Designing a minibinder for a Bacillaceae nucleoside hydrolase domain

The target is an inosine/uridine-preferring nucleoside hydrolase domain-containing protein from Bacillaceae. Its binding site is formed mainly by helices and neighboring loops.

Target sequence: MKLLIFCDPGIDDAVALIYALLHPEIEVLGLVCSYGNVDKITAANNAAHILKMAGRLDIPIFNGAEMPVSGELANYYPEIHGQDGIGPIKVKKGSWNLRIRNLGEVFEIIKRNKDLVIADLGRSTTLAACFLLNRKVMGEVKELHIMGGAFMVPGNVTPVAEANFFGDPTSANLLLAHGKKVYLTPLNVTQKAIITSDYAEALEYYTKNKFKEMYIPIINYYAKAYSKLMPGIEGAPFHDLLTVYSAAHPDRMQYLAKNVHVVVEGKTRGKSFADFRHMEEDSESKHYIALGFDYEHFLQEVFQVLTRPL

The starting design is a helical minibinder of 63 residues: MSVVERMAEEIAEDLGKKDDPSAIDKVKTILENLFGEDADEVLEEYKEYAEEDLRDVLEEIVR

Predicted complex (target, then binder):
């Protein structure tokens, strides 16, 4: 699978990137770095750090948006992701000869790579901008896998809204309107993608790559943050990791075709909804909502990939 | 005139805000946020495809 990743590396994005880079069936063609969990420059530096550890600085990094399309200031969560966005991991700013490419250069990658898949792990701002800039070339993308939304469960940033859709609901709707085939991996499934501290200890013991010493610090930091938010939780949900996994293993996902909408303003800003008064698929829908996944396969597959030699 | 400046002025005019410098500045800020310091270069290269969809979105946001 040829994959272009839109990300805002926090802890969750970082593990998803590591998974994608180590996966034997995934060819990562580029990273588009935007504001989200951290500011854009921090996101790009975090992405470059992960690429360097993987020996993959050949993968281009593209310049994403700095704030939501509305111009509102973004909220960051250092208590969840750490001061630099990868928990306790310190990333030296500009410690490598990083050249961030302009956003328009992604279209050459898309044109040269048939059946290219996009994963968007952050706010929809930059991916929506790509559709607004060149919808003809974006129409050549095979499918989109989006971490976003919450269906029939509470939100995480408000009582009803998921953080990515809340951050830029206008862009989320643009993405949903223009996307040819859109797979959503929302909170109702991602909150079940729990990775524990014990799992992180097993990862370190069996890992045969340069990420070996990274798993315990970042997973334990994330789990500690979630233990304060959700008392009694053992571990933390890895939303972005499940999203990349779902792109690689669609037969392990349970999808339902439904027309999805996002509320742009008011008390329910960022709320995603579809008509679940019946479980039949909506005719001609381009949106596929994940309702379930094979958790045991997820744990086994992620373990096998994250422990692989480079 | 840059593509960013031209689009900002045209959108403000379409909204009846030709004499409102804050409307023009808002459009310019959004375009620069989306495309960064390369906004003019990016928009100039893809101008034929971008104008209708991007204009509609900017008009809705600025309205």
């Amino acid at each position: 699978m040829k994959l272009l990743i839109f990300c805002d590396p926090g802890i969750d994005d970082a593990v998803a990137l590591i998974y994608a880079l180590l996966h034997p069936e995934i060819e990562v063609l580029g990273l588009v770095c935007s504001y989200g969990n951290v500011d854009k420059i921090t996101a790009a530096n975090n992405a470059a750090h992960i690429l360097k550890m993987a020996g993959r600085l050949d993968i281009p990094i593209f310049n994403g948006a700095e704030m939501p399309v509305s111009g509102e200031l973004a909220n960051y969560y250092p208590e969840i992701h750490g001061q630099d966005g990868i928990g306790p991991i310190k990333v030296k700013k500009g410690s490598w000869n990083l050249r961030i490419r302009n956003l328009g250069e992604v279209f050459e990658i898309i044109k040269r790579n048939k059946d290219l898949v996009i994963a968007d792990l952050g706010r929809s701002t930059t991916l929506a901008a790509c559709f607004l800039l060149n919808r003809k070339v974006m129409g050549e993308v095979k499918e989109l896998h989006i971490m976003g939304g919450a269906f029939m469960v509470p939100g995480n940033v408000t009582p009803v809204a998921e953080a990515n859709f809340f951050g830029d609901p206008t862009s989320a709707n643009l993405l949903l309107a223009h996307g040819k085939k859109v797979y959503l991996t929302p909170l109702n499934v991602t909150q079940k993608a729990i990775i524990t501290s014990d799992y992180a200890e097993a990862l370190e013991y069996y890992t045969k790559n340069k990420f070996k010493e990274m798993y315990i610090p970042i997973i334990n930091y994330y789990a500690k943050a979630y233990s304060k938010l959700m008392p009694g939780i053992e571990g933390a949900p890895f939303h972005d990791l499940l999203t990349v996994y779902s792109a690689a293993h669609p037969d392990r996902m349970q999808y339902l075709a439904k027309n999805v909408h996002v509320v742009v303003e008011g008390k329910t800003r960022g709320k995603s909804f579809a008509d679940f008064r019946h479980m039949e698929e909506d005719s001609e829908s381009k949106h596929y909502i994940a309702l379930g996944f094979d958790y045991e396969h997820f744990l086994q597959e992620v373990f096998q990939v994250l422990t692989r030699p480079l | 005139m840059s593509v960013v400046e031209r689009m900002a002025e045209e959108i403000a005019e379409d909204l009846g805000k030709k004499d409102d410098p804050s409307a023009i500045d808002k459009v310019k800020t959004i375009l620069e946020n989306l495309f960064g310091e390369d906004a003019d270069e990016v928009l100039e290269e893809y101008k034929e495809y971008a104008e209708e969809d991007l204009r509609d979105v900017l008009e809705e946001i600025v309205r």

All structures and changes in binding described here are computed, and none has been checked by measurement. Each step makes substitutions in the baseline, the best binder so far, and is compared with it.

Step 1. Problem: Ile30, in the binder's second helix, only grazes target Val69. What does Ile30→Phe do? Solution: It is predicted to be damaging, and the baseline stays. No reliable binding pose emerges, so the cause is uncertain, though the ring may be too bulky here.

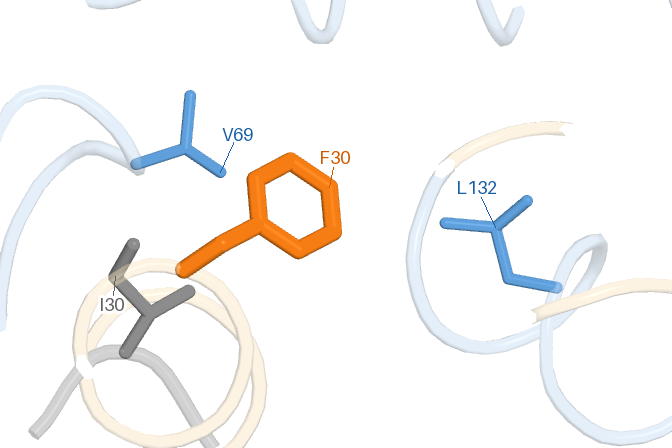
Ile30→Phe near target Val69 and Leu132, with the old side chain in gray, the new one in orange and target residues in blue. These views use one predicted model apiece and draw its polar contacts as dashes; the text counts only contacts that most of the models share.

Step 2. Problem: Asp53, in the binder's third helix, forms a salt bridge with target Arg135. How does Asp53→Phe fare? Solution: The variant underperforms badly in silico and is dropped. It has no dependable pose, but phenylalanine cannot pair with arginine's positive charge, a likely reason for the loss.

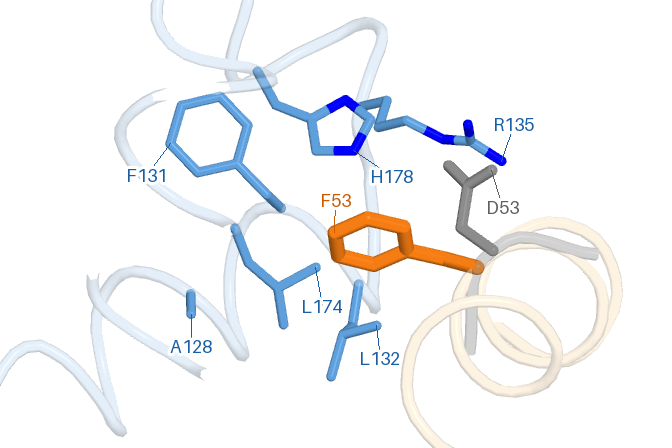
Asp53→Phe with target Phe131, Leu132 and Arg135.

Step 3. Problem: Ile24, in the second helix, makes no lasting contact with the target. Does Ile24→Tyr matter? Solution: It is predicted to be tolerated, without gain, so the baseline stands. The tyrosine also stays clear of the target, which probably explains the indifference, although binder Val42 loses touch with target Asn102.

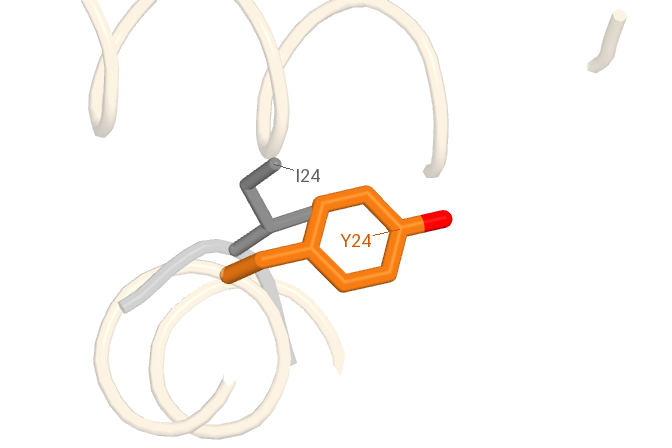
Ile24→Tyr, with no target residue near enough to draw.

Step 4. Problem: Binder Leu34 rests against target Val69, Tyr49 against Asn134, and Ala50 against Leu133. What follows from Leu34→Lys, Tyr49→Phe and Ala50→Thr together? Solution: The set is computed to be strongly unfavorable, gives no trustworthy pose and is discarded. A charged lysine beside nonpolar Val69 is one suspect, but the substitutions cannot be judged separately.

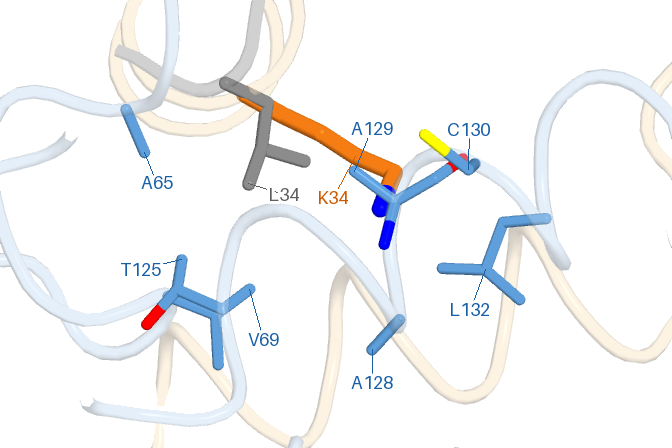
Leu34→Lys, laid onto the earlier design's pose, near target Val69, Thr125 and Ala129.

Step 5. Problem: Binder Asn33 hydrogen-bonds to the target's loop backbone at Glu66, Met67 and Pro68. Binder Val42, in the third helix, touches Asn102 and Leu133, and Ala50 also meets Leu133. What about Asn33→Leu, Val42→Pro and Ala50→Gln? Solution: This variant is predicted to bind far more weakly and is set aside without a credible pose. Leucine's side chain cannot hydrogen-bond, and proline tends to break helices, so either could contribute, as could the larger glutamine.

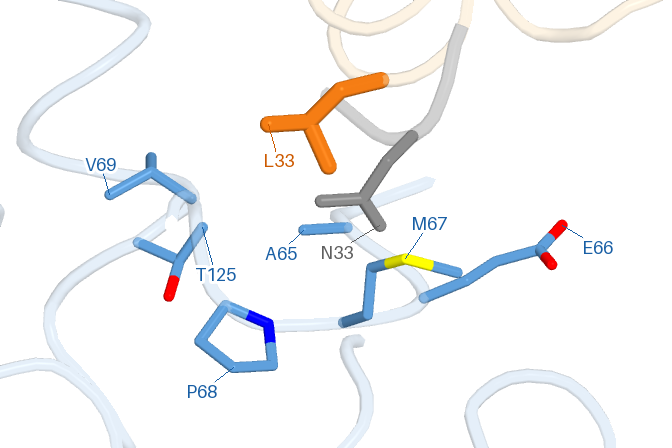
Asn33→Leu beside target Glu66, Met67 and Pro68.

Step 6. Problem: Asp56, in the third helix, has no persistent partner on the target. What comes of Asp56→Glu? Solution: It is predicted to be advantageous and enters the baseline. The glutamate has no such partner either, so contacts do not explain the gain. Its greater preference for helices may help.

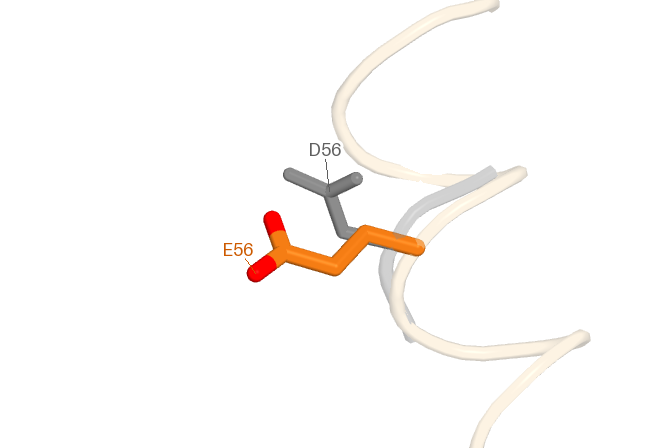
Asp56→Glu, with no target residue within drawing range.

Step 7. Problem: Binder Ala50 lies against target Leu133. What is the effect of Ala50→Ser alone? Solution: It is computed to be unfavorable and is not kept. The serine leaves Leu133 and only brushes Leu132. Binder Asn33 exchanges its bonds to Glu66 and Met67 for one to Val69, and binder Glu37 approaches the like-charged target Glu66. The hydroxyl may unsettle the fit in this setting.

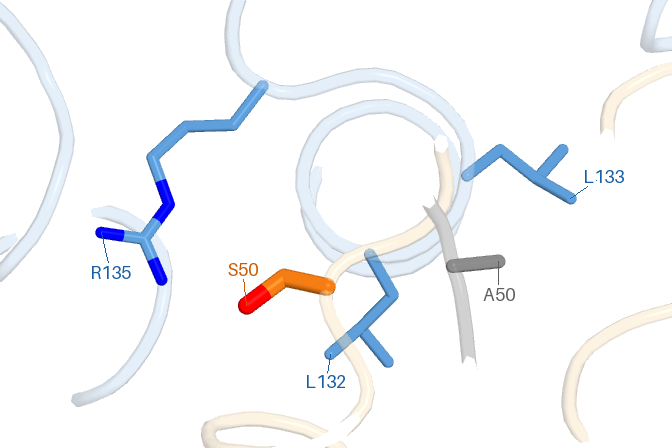
Ala50→Ser with target Leu132, Leu133 and Arg135.

Step 8. Problem: In the third helix, Val42 meets target Asn102 and Leu133. Binder Tyr46 hydrogen-bonds to the Gly104 backbone and touches Phe107, Leu133 and Asn134, while Tyr49 now only skims the area around Asn134. How do Val42→Ile, Tyr46→Phe and Tyr49→Glu perform? Solution: Together they outperform the baseline by a wide margin in silico, and all are adopted. Ile42 also reaches target Leu103, Phe46 sits against Gly104, Phe107 and Asn134, and Glu49 contacts Asn134. Better nonpolar packing may outweigh the lost hydrogen bond, though no single substitution can take the credit.

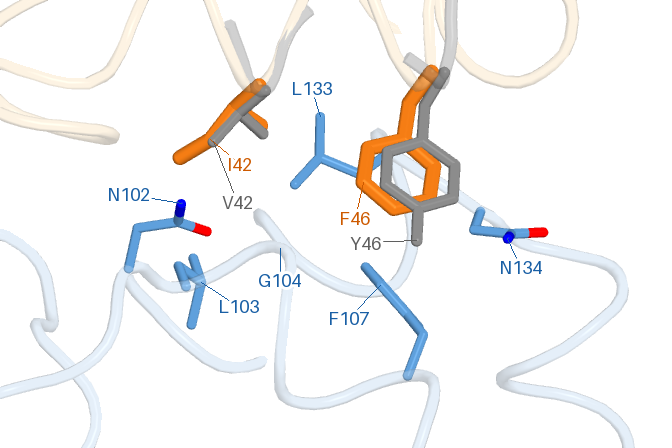
Tyr46→Phe and Val42→Ile among target Asn102, Leu103, Gly104, Phe107, Leu133 and Asn134.

Step 9. Problem: In the loop between the binder's second and third helices, Gly36 grazes target Asn63 and Asp38 leans on Asn102. Binder Glu41, just beyond, lightly touches Asn102. What happens with Gly36→Ala, Asp38→Ser and Glu41→Tyr? Solution: The combination is predicted to be very damaging and is rejected. Ala36 still grazes Asn63, Ser38 scarcely reaches Asn102, and Tyr41 makes no stable contact. Binder Asn33 loses a backbone bond to Glu66, and Phe35 leaves Leu103, suggesting that a reshaped loop displaces its neighbors.

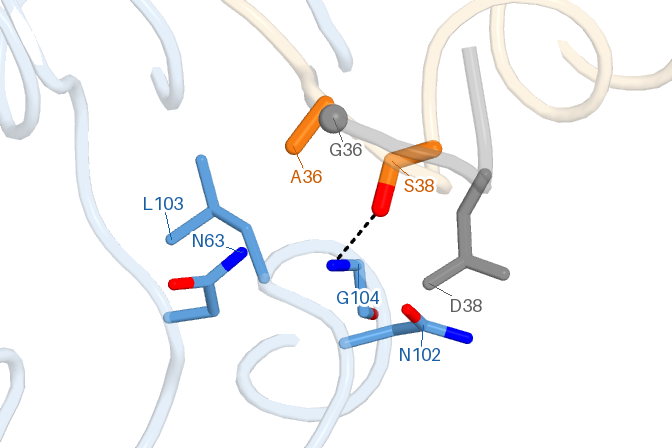
Asp38→Ser and Gly36→Ala near target Asn63 and Asn102, with the old binder laid onto the new pose.

Step 10. Problem: Phe35, in the second helix, nestles against target Leu103 and Leu133. What does Phe35→Tyr change? Solution: The variant is predicted to bind more tightly and becomes the baseline. Tyr35 keeps both leucines, touches target Ala129 and hydrogen-bonds to its backbone. Binder Leu34 also gains Ala129, and Phe46 gains Leu133, although Asn33 loses a backbone bond to Glu66. The hydroxyl probably helps by adding a polar anchor while preserving the ring's packing.

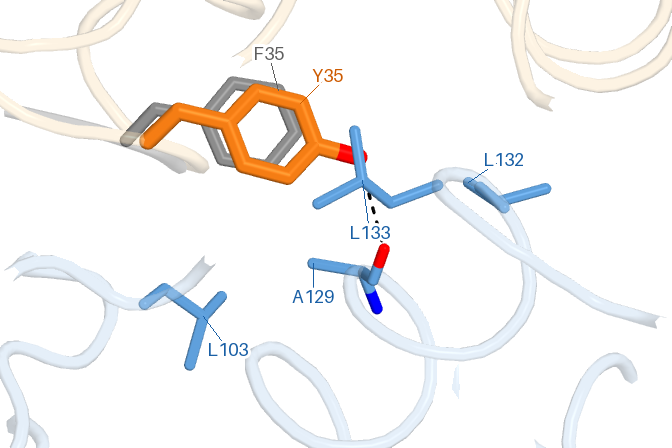
Phe35→Tyr with target Leu103, Ala129 and Leu133.

Step 11. Problem: Binder Ile30 grazes target Val69, Leu34 contacts Val69 and Ala129, and Ala50 contacts Leu133. Where do Ile30→Leu, Leu34→Tyr and Ala50→Glu lead? Solution: They are computed to be highly unfavorable, and the baseline holds. With no convincing pose, crowding by the tyrosine and a charge beside Leu133 are only possible explanations.

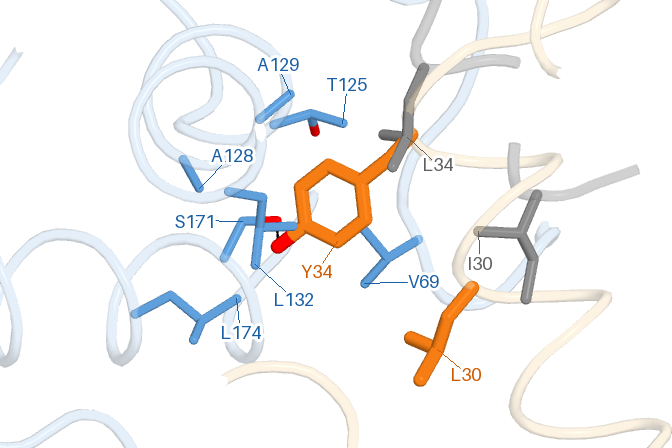
Leu34→Tyr and Ile30→Leu near target Val69, Ala129 and Leu132.

Step 12. Problem: Binder Tyr35 bonds to target Ala129, Ile42 touches Asn102, Gly104 and Leu133, and Phe46 covers Gly104, Phe107, Leu133 and Asn134. What results from restoring the starting residues with Tyr35→Phe, Ile42→Val and Phe46→Tyr? Solution: Much weaker binding is predicted, so the baseline remains. Phe35 loses Ala129 and Val42 loses Gly104, while Tyr46 regains its bond to Gly104 and Asn33 its backbone bond to Glu66. The recovered bonds apparently cannot offset the combined losses.

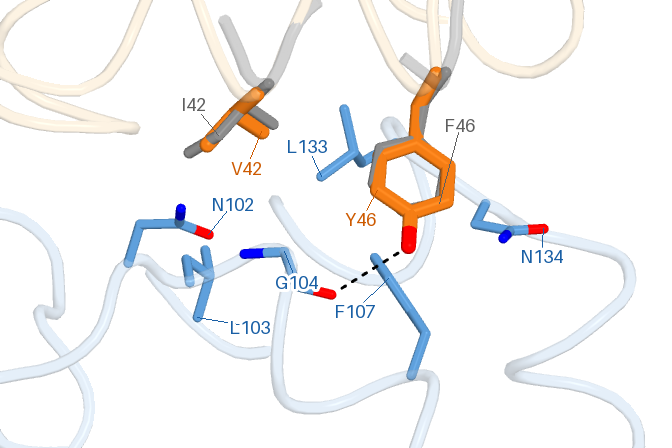
Phe46→Tyr and Ile42→Val with target Asn102, Gly104, Phe107 and Leu133.

Step 13. Problem: Val57, in the third helix, contacts target Leu132 and Leu174. How does Val57→Phe compare? Solution: It is predicted to be tolerated but no better, and is not adopted. The ring additionally reaches target Val69 and Thr170. However, binder Leu34 loses Val69 and Asn33 loses its bonds to Glu66 and Met67, so gains and losses may cancel.

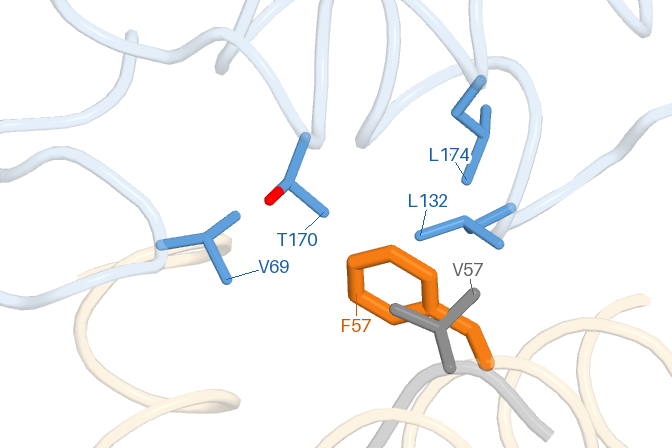
Val57→Phe among target Val69, Leu132, Thr170 and Leu174.

Step 14. Problem: Along the third helix, Ala50 meets target Leu133, Val57 meets Leu132 and Leu174, and Ile61 meets Val69. What do Ala50→Ser, Val57→Phe and Ile61→Leu do together? Solution: This trio outperforms the baseline in silico and replaces it. Ser50 now stays against Leu133, Phe57 again extends to Val69 and Thr170, and Leu61 keeps Val69. Binder Leu34 again loses Val69, but Asn33 gives up only its Pro68 bond. Neither Ser50 nor Phe57 helps alone in earlier baselines, so Leu61 or the combination may be responsible.

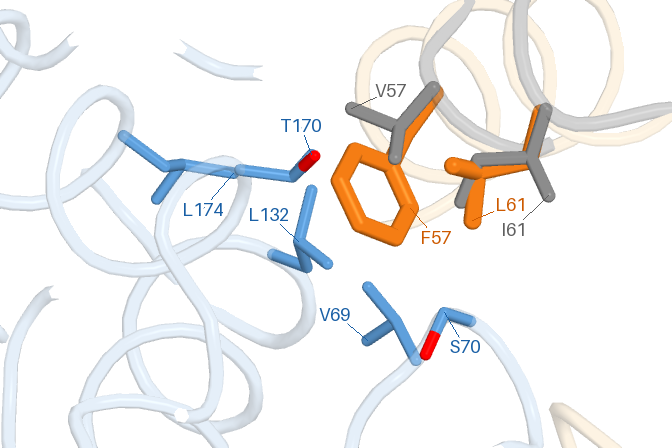
Val57→Phe and Ile61→Leu with target Val69, Leu132, Thr170 and Leu174.

Step 15. Problem: Binder Tyr35 touches target Leu103 and Leu133 and bonds to Ala129, Ile42 touches Asn102 and Leu133, and Leu61 touches Val69. What is the result of Tyr35→Phe, Ile42→Leu and Leu61→Ile? Solution: The set is computed to be about neutral, leaving the baseline in place. Phe35 loses the hydrogen bond and Leu103, but Leu42 picks up Leu103. Ile61 shifts to Thr170 as binder Leu34 regains Val69. This repacking may compensate for the missing hydroxyl.

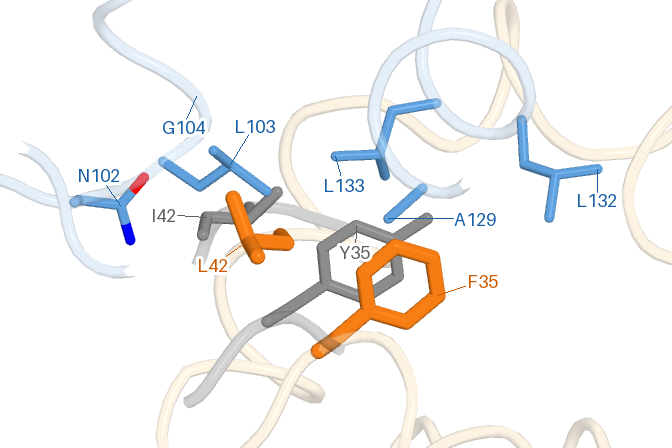
Tyr35→Phe and Ile42→Leu with target Asn102, Leu103, Ala129 and Leu133.

The best design overall comes from step 14 and is predicted to bind far more tightly than the start, with a confidently modelled interface. It carries Phe35→Tyr, Val42→Ile, Tyr46→Phe, Tyr49→Glu, Ala50→Ser, Asp56→Glu, Val57→Phe and Ile61→Leu.

Final sequence: MSVVERMAEEIAEDLGKKDDPSAIDKVKTILENLYGEDADEILEEFKEESEEDLREFLEELVR

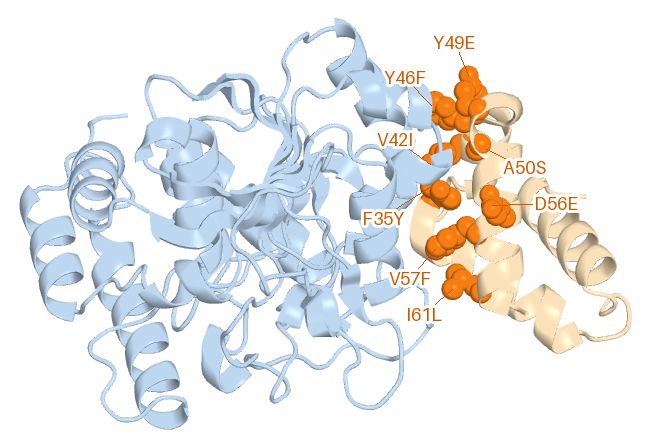
The whole final complex, with the target in pale blue, the binder in pale orange and side chains that differ from the start as orange spheres.

For this target, the predictions favor a nonpolar core with polar anchors. Binder Tyr35, Ile42 and Phe46 cover target Leu103, Phe107 and Leu133, with Tyr35 bonding to the Ala129 backbone, although phenylalanine can serve there when other positions change too. Binder Leu34, Leu54, Phe57 and Leu61 supply hydrophobic contact with target Ala129, Leu132, Leu174 and Val69. Around this core, the models favor Asn33 for the target's loop backbone, Asp38 by Asn102, acidic Asp53 opposite Arg135, and glutamate at binder positions 49 and 56. Binder position 50 appears best kept small, with serine succeeding only alongside Phe57 and Leu61.

The predictions argue against phenylalanine at binder positions 30 and 53. Less certainly, since these come only in groups, they discourage leucine at 33, lysine or tyrosine at 34, proline at 42, larger residues at 50 and remodelling the loop at 36 and 38.